# Design review: a nanobody against zinc D-Ala-D-Ala carboxypeptidase

A glutamate on a helix of zinc D-Ala-D-Ala carboxypeptidase sat at the centre of this site, flanked by small nonpolar residues and with a lysine toward either end.

Target: MPSQTAHFKAAEWRCKCSRCNKQVAHKMLPKVMEAVEAIRVKAGRPLVLNSAYRCARHPEEAKKAKPGQHNAGTAVDIRVSGGAERLEIIKLGLEFGATGIGVANGFVHLDWRSDTPVAFVY

Starting nanobody: QVQLQESGGGLVQAGGSLRLSCAASGSLFSNSYFGWYRQAPGKEREQVAGITSDGRTGYADSVKGRFTISRDNDTVYLQMNSLKPEDTAVYYCAALGPSRRIGGGVSLYWGQGTQVTVSS

Predicted structure:
């Protein structure tokens, strides 16, 4: 229902694949959008979404046997630089109910999956 | 179960002010987050302000400097100053809280909405 939040414009939630190019309406769950906005407000600084919604034709989604969390509208990848930012985003994700955490060098993946909570590395 | 009830909407002249209230009841996270959204006719719902349990606030660019969100325990307020006709919308209070489903995590709860109309 919401197209955007206070700090993230509609285009920041949209699929970035070459077909969508941030111009096609996203299917993010409103509760996930609110949780990500809460993380941003609590962090007190701008955050960059490296990825949010991914359509079924997104290259990373097209490789999967079943829809991933980004296609379900339940995931974001938040850019981080260095260990302190990485830990901050992990803490905030847990505070606002994230159940899937993926750690990469340059971003933290957060998702609100309904199945078994997990943490993983890329 | 979280229940939210808005009040304070109405008709006001451009340049005027209104104060919206949202009373929350039920279980919320100890570190809950409240937001004010609005929806104009024919448009999608958009968030205009939010507040954390420890009082940190955020605003959409379109209302920054004119709107102030605040909270007092389980009541959240939106002070709207320097109102413009483009602020005309139904305003909704929203809150993150625990899901009632086993293993459900968080849920986003909505109020019923209160109409704000700003005449030119």
């Amino acid at each position: 229902m919401p197209s955007q939040t206070a700090h993230f414009k509609a285009a920041e939630w949209r699929c970035k694949c070459s077909r969508c190019n941030k111009q096609v309406a996203h299917k993010m769950l409103p509760k996930v959008m609110e949780a990500v906005e809460a993380i941003r407000v609590k962090a007190g600084r701008p955050l960059v979404l490296n990825s949010a919604y991914r359509c079924a034709r997104h290259p990373e989604e097209a490789k999967k046997a079943k829809p991933g969390q980004h296609n379900a509208g339940t995931a974001v990848d938040i850019r981080v630089s260095g260990g302190a930012e990485r830990l901050e985003i992990i803490k905030l994700g847990l505070e606002f109910g994230a159940t899937g955490i993926g750690v990469a060098n340059g971003f933290v993946h957060l998702d609100w999956r309904s199945d078994t909570p997990v943490a993983f590395v890329y | 179960q979280v229940q939210l009830q808005e009040s304070g909407g109405g008709l006001v002249q451009a340049g005027g002010s209104l104060r919206l209230s949202c009373a929350a009841s039920g279980s919320l996270f100890s570190n809950s987050y409240f937001g004010w959204y609005r929806q104009a006719p024919g448009k999608e719902r958009e968030q205009v302000a939010g507040i954390t349990s420890d009082g940190r606030t955020g605003y959409a660019d379109s209302v920054k400097g004119r709107f102030t969100i605040s909270r007092d325990n389980d009541t959240v307020y939106l002070q709207m100053n320097s109102l413009k006709p483009e602020d005309t919308a139904v305003y909704y209070c929203a809150a993150l809280g625990p899901s009632r489903r086993i293993g459900g995590g968080v849920s986003l709860y909505w109020g019923q909405g209160t109409q704000v109309t700003v005449s030119s």

All structures and binding effects here were computed rather than measured, and may be mistaken. Numbering is sequential along each chain, not an antibody scheme.

At the start, binder Tyr33 (CDR1), Leu96 and Leu108 (CDR3) lay against target Glu34, while framework Tyr37 and Gln47 hydrogen-bonded to it. Binder Thr52, Asp54 and Arg56 (CDR2) gathered around target Lys42. Each step altered the incumbent, the best design so far.

Step 1. Tyr59→His + Leu96→Val + Ser107→Gln probably left binding far weaker, according to the prediction. The shorter valine kept target Glu34 but lost Ala35, and binder Val106 lost its backbone hydrogen bond to target Lys31. The other changed positions had only grazed the target, making the valine a plausible but unproven cause.

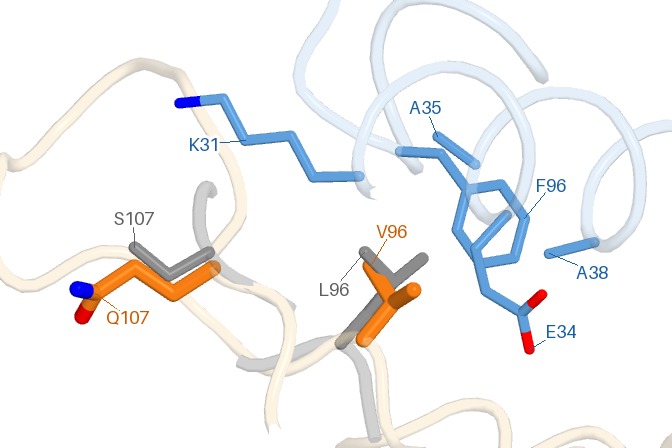
Leu96→Val + Ser107→Gln, with old side chains gray, new ones orange, and target residues including Lys31, Glu34 and Ala35 blue. Dashes in these pictures mark polar contacts in a single prediction; the description keeps to bonds found in a majority of the models.

Step 2. Predicted binding by the Arg100→Lys variant resembled that of the incumbent. Neither side chain at this CDR3 position made lasting contact with the target, and the starting design was kept.

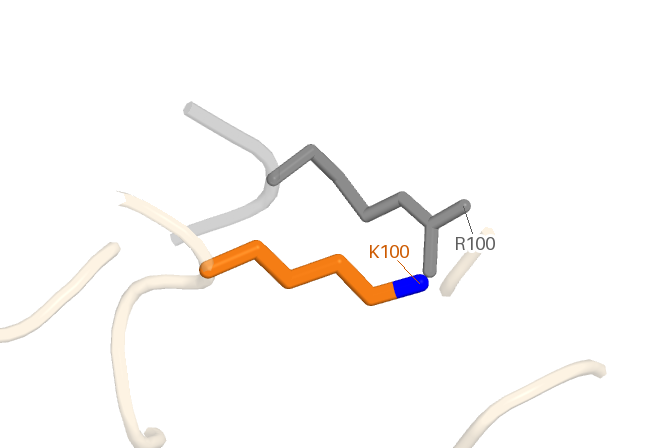
Arg100→Lys, with no target residue near enough to draw.

Step 3. Once Leu96→Lys was in place, the binder was expected to hold the target far more loosely. Leucine had rested against target Glu34 and Ala35, whereas the variant could not be placed reliably. Despite the nearby glutamate, a charged group may have been costly to bury.

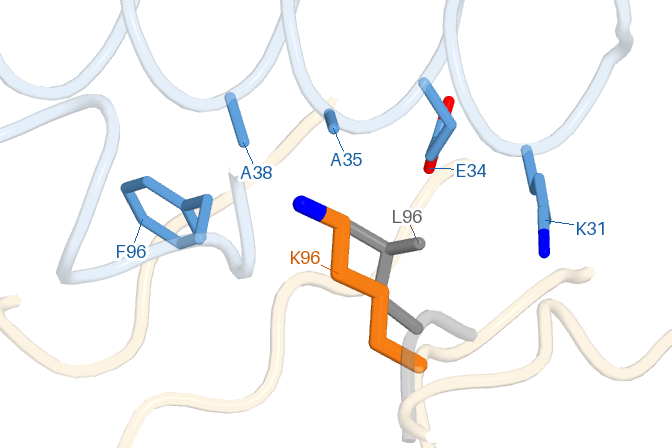
Leu96→Lys overlaid on the incumbent's pose, near target Glu34 and Ala35.

Step 4. As for Phe34→Val + Arg56→Tyr + Ser107→Thr, the prediction was tighter binding, and this became the incumbent. Binder Tyr56 lay against target Lys42 without arginine's hydrogen bond to its backbone; removing a positive charge beside that lysine may have helped. Binder Val34 and Thr107 made little or no contact. Binder Gly35 gained a backbone hydrogen bond to target Glu34, while binder Thr52 and Asp54 lost packing. No single change could be credited.

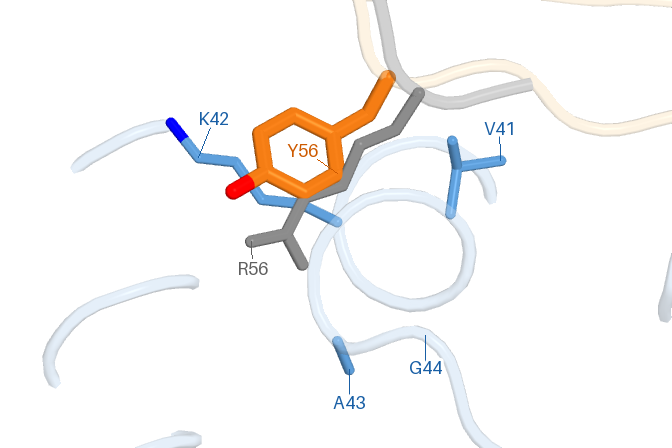
Arg56→Tyr beside target Val41 and Lys42.

Step 5. Gly35→Arg + Thr52→Lys + Leu96→Phe, compared with the incumbent, was predicted to reduce affinity sharply. Binder Gly35 had bonded to target Glu34, and binder Leu96 had fitted against target Lys31, Glu34 and Ala35. No dependable pose emerged, so crowding by the larger side chains remained a guess.

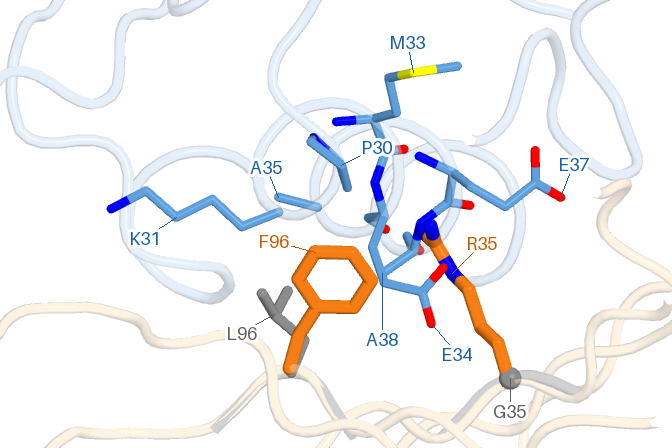
Leu96→Phe + Gly35→Arg overlaid on the incumbent's pose, near target Lys31, Glu34 and Ala35.

Step 6. Thr52→Phe + Tyr56→Met + Val106→Phe probably loosened binding greatly, as modelled. Binder Tyr56 had leaned on target Lys42, and the backbone of binder Val106 had bonded to target Lys31. The new rings may not have fitted, but the variant's placement was too uncertain to tell.

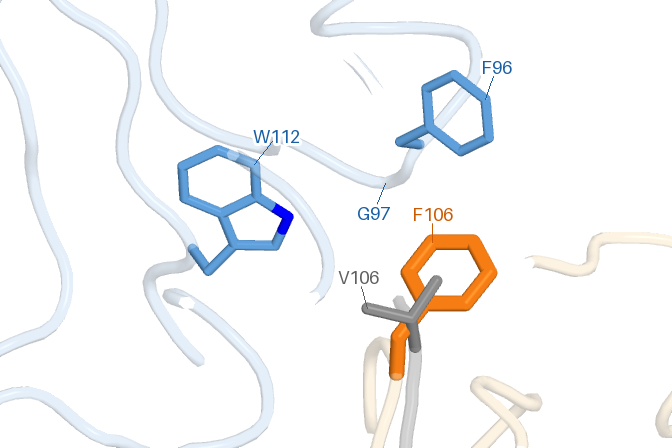
Val106→Phe overlaid on the incumbent's pose, near target Phe96, Gly97 and Trp112.

Step 7. Computed binding by the Leu96→Arg variant trailed far behind the incumbent's. Arginine kept target Ala35 and hydrogen-bonded to the backbone of target Phe96, but gave up packing against Lys31 and Glu34. Binder Gly35 and Gln47 also lost their hydrogen bonds to target Glu34, suggesting a disturbed interface core.

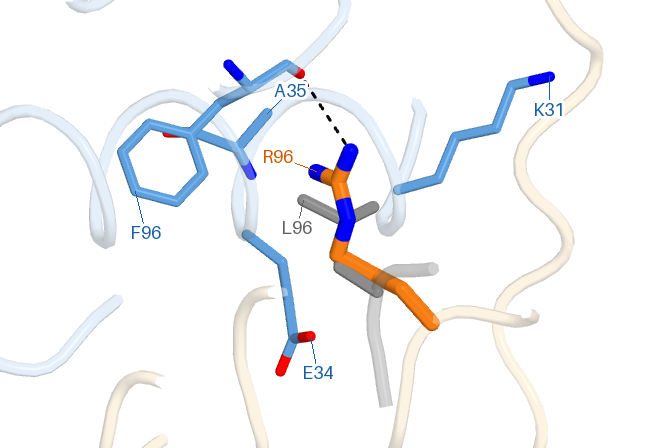
Leu96→Arg among target Lys31, Glu34, Ala35 and Phe96.

Step 8. With Tyr33→Val + Val34→Asn + Val106→Asn installed, the binder was predicted to bind far more loosely. Binder Val33 reached target Phe96 but lost Glu37 and Val41, which the ring had covered, and this may explain the drop. Target Glu34 also lost its bond to binder Gly35 and its packing with binder Tyr37. Binder Asn106 kept the backbone bond to target Lys31.

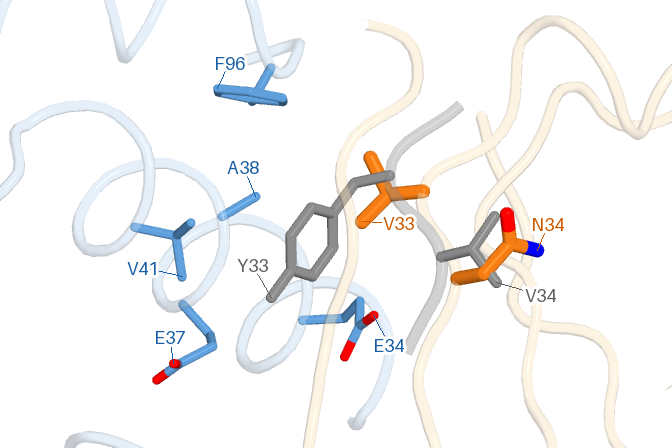
Tyr33→Val + Val34→Asn near target Glu34, Glu37, Ala38 and Val41.

Step 9. For Asp54→His + Thr57→Val + Gly58→Val, the modelled result was much weaker binding. Binder Asp54 had formed a salt bridge with target Lys42, though close to the like charge of target Glu95, and the other two positions had only brushed the surface. Removing the bridge could have mattered, but there was no trustworthy pose to check.

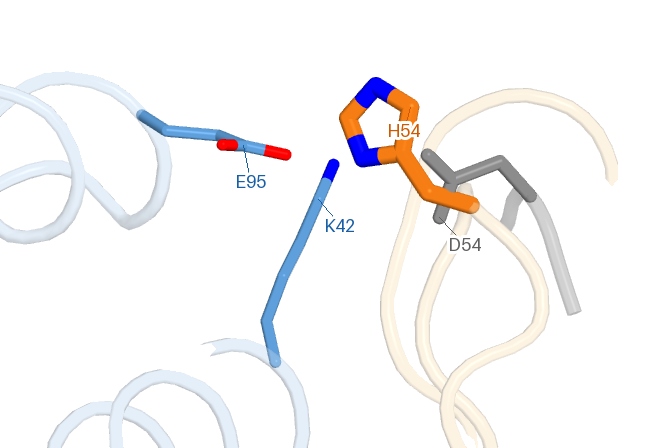
Asp54→His overlaid on the incumbent's pose, near target Lys42 and Glu95.

Step 10. Tyr33→His + Thr52→Val + Gly105→Gln was predicted to roughly preserve affinity, and the incumbent stayed. Histidine hydrogen-bonded to target Glu34 but lost Glu37 and Val41. Valine settled against target Ala38 and Val41, and glutamine bonded to the backbone of target Arg113. Such gains may have offset the losses, which included binder Tyr56's contact with target Lys42.

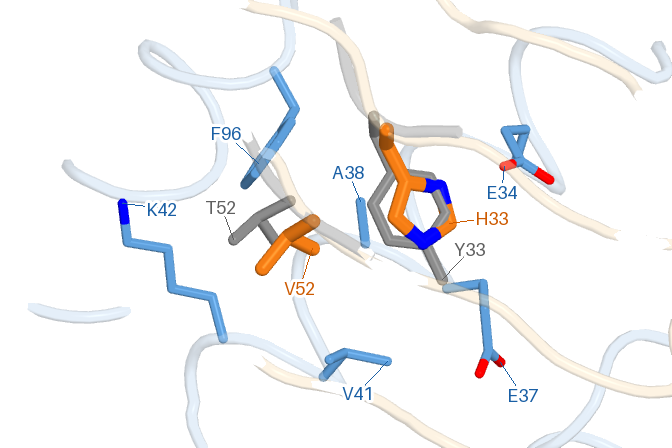
Tyr33→His + Thr52→Val near target Glu34, Ala38 and Val41.

Step 11. Thr52→Ser + Tyr56→Phe + Gly58→Asp probably left a far weaker binder, by the computation. Binder Gly58 had skimmed target His7 and Val41, where an acid might have lacked room or a partner. Without a reliable pose, this could not be separated from the two changes near target Lys42.

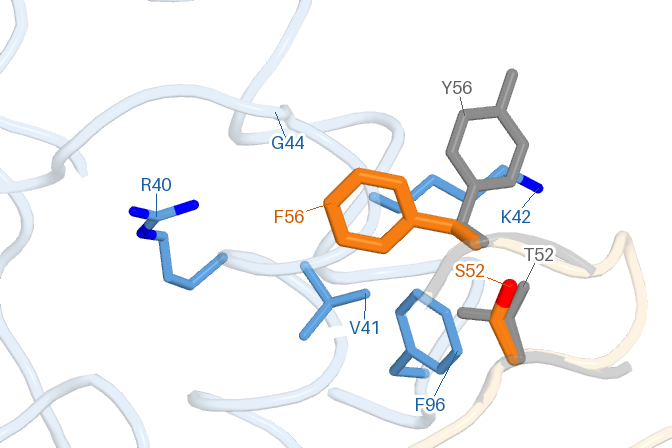
Tyr56→Phe + Thr52→Ser overlaid on the incumbent's pose, near target Val41 and Lys42.

Step 12. Predicted binding by the Tyr33→Asn + Val34→Thr + Leu108→Tyr variant fell far short of the incumbent's. Binder Tyr33 had spanned the target helix from Glu34 to Val41, and binder Leu108 had covered target Pro30, Lys31 and Glu34. The new contacts were uncertain, though losing the ring at binder position 33 echoed step 8.

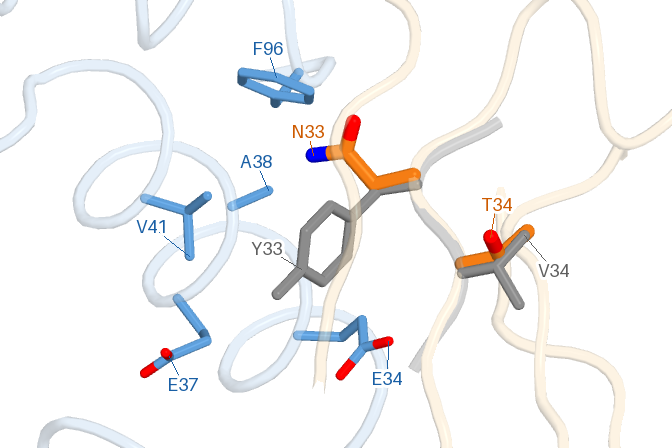
Tyr33→Asn + Val34→Thr overlaid on the incumbent's pose, near target Glu34, Ala38 and Val41.

Step 13. Once Leu96→Ala was made, the binder was expected to bind more loosely. Alanine touched target Glu34 but no longer reached Lys31 or Ala35, and binder Gly35 and Val106 lost their backbone hydrogen bonds. New packing elsewhere, including binder Pro98 against target Phe96, apparently did not compensate.

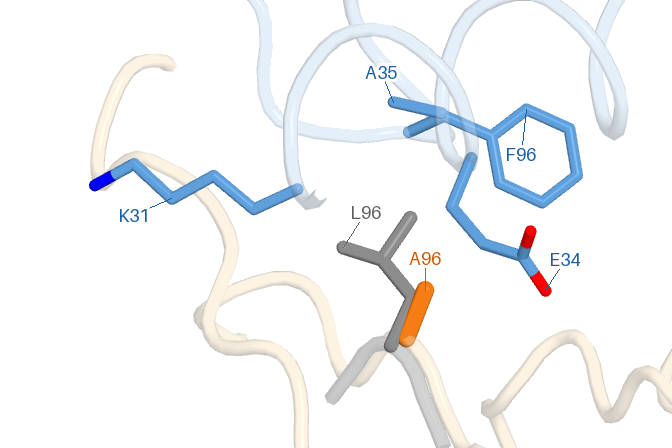
Leu96→Ala near target Lys31, Glu34 and Ala35.

Step 14. As for Tyr33→Phe, modelled binding was much like that of the incumbent, which was retained. Phenylalanine covered the same target residues, Glu34, Glu37, Ala38 and Val41, suggesting that the ring mattered more than its hydroxyl.

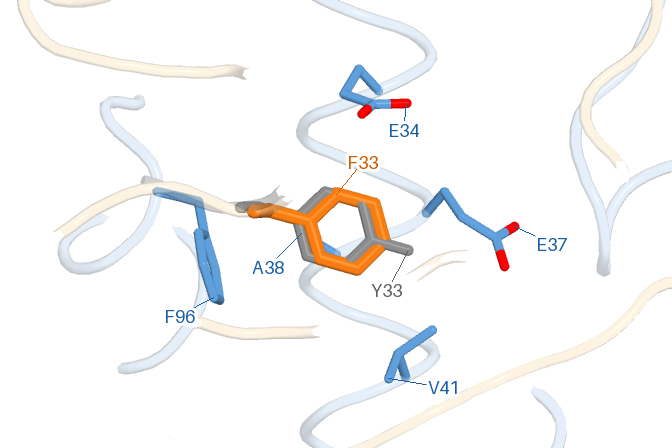
Tyr33→Phe near target Glu34, Glu37, Ala38 and Val41.

Step 15. Leu96→Asp, compared with the incumbent, was predicted to reduce affinity greatly. Aspartate kept only target Lys31, the binder shifted, and binder Gln47 lost its hydrogen bond to target Glu34. Repulsion from that glutamate may have compounded the loss of nonpolar packing.

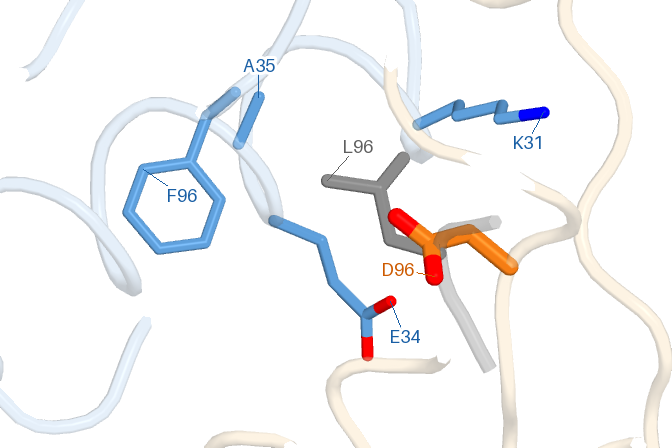
Leu96→Asp near target Lys31, Glu34 and Ala35.

Step 16. Thr57→Tyr probably weakened binding severely, going by the prediction. This CDR2 threonine had scarcely met target Val41, and the variant had no convincing placement. The contacts did not explain the result.

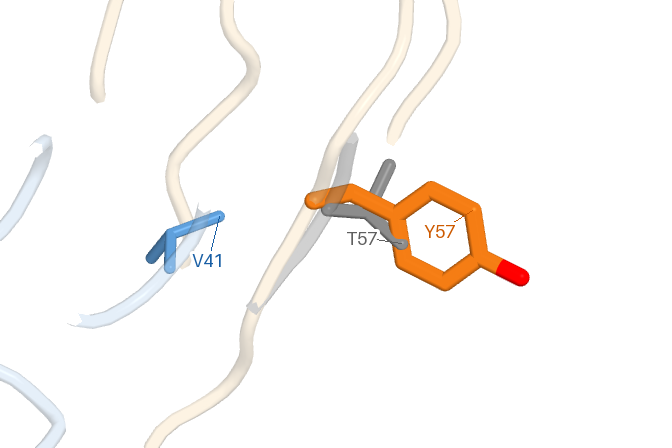
Thr57→Tyr overlaid on the incumbent's pose, near target Val41.

Step 17. Predicted binding by the Leu108→Asp variant surpassed that of the incumbent, and the change was kept. Aspartate gave up target Pro30, stayed against Lys31 and Glu34, and added a hydrogen bond to the Lys31 backbone. That bond and the lysine's positive charge may have outweighed repulsion from target Glu34. Elsewhere, binder Arg45 gained a backbone hydrogen bond to target Ser3, binder Gly35 and Tyr37 lost their bonds to target Glu34, and binder Tyr33 left target Val41.

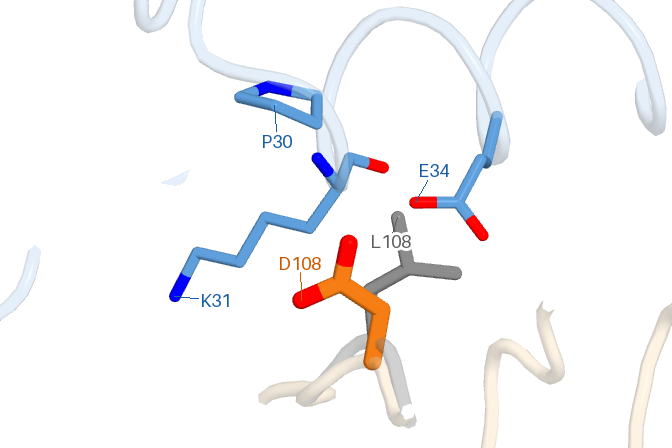
Leu108→Asp near target Pro30, Lys31 and Glu34.

The best design carried Phe34→Val + Arg56→Tyr + Ser107→Thr + Leu108→Asp. It was predicted to bind far better than the start, with a confidently modelled interface.

Final nanobody: QVQLQESGGGLVQAGGSLRLSCAASGSLFSNSYVGWYRQAPGKEREQVAGITSDGYTGYADSVKGRFTISRDNDTVYLQMNSLKPEDTAVYYCAALGPSRRIGGGVTDYWGQGTQVTVSS

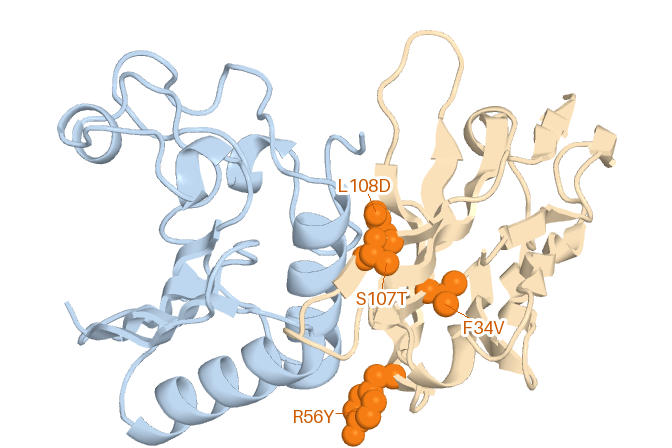
The final complex, with the target pale blue, the binder pale orange, and side chains that differ from the start as orange spheres.

Against this target, the predictions favored leucine at binder position 96, fitted against target Lys31, Glu34 and Ala35. Binder position 33 appeared to need a ring along the helix: phenylalanine matched tyrosine, and histidine was tolerated alongside other changes. Aspartate was preferred to leucine at binder position 108. Target Lys42 was held by binder Asp54 and Tyr56, though neither was tested alone, and framework residues 44 to 47 lined the target's loop from Ser3 to Ala6.

The predictions argued against alanine at binder position 96, and more strongly against either charge there or tyrosine at 57. Combinations that removed the ring at 33 or replaced binder Gly35 or Gly58 were also disfavored, although the individual causes remained unresolved.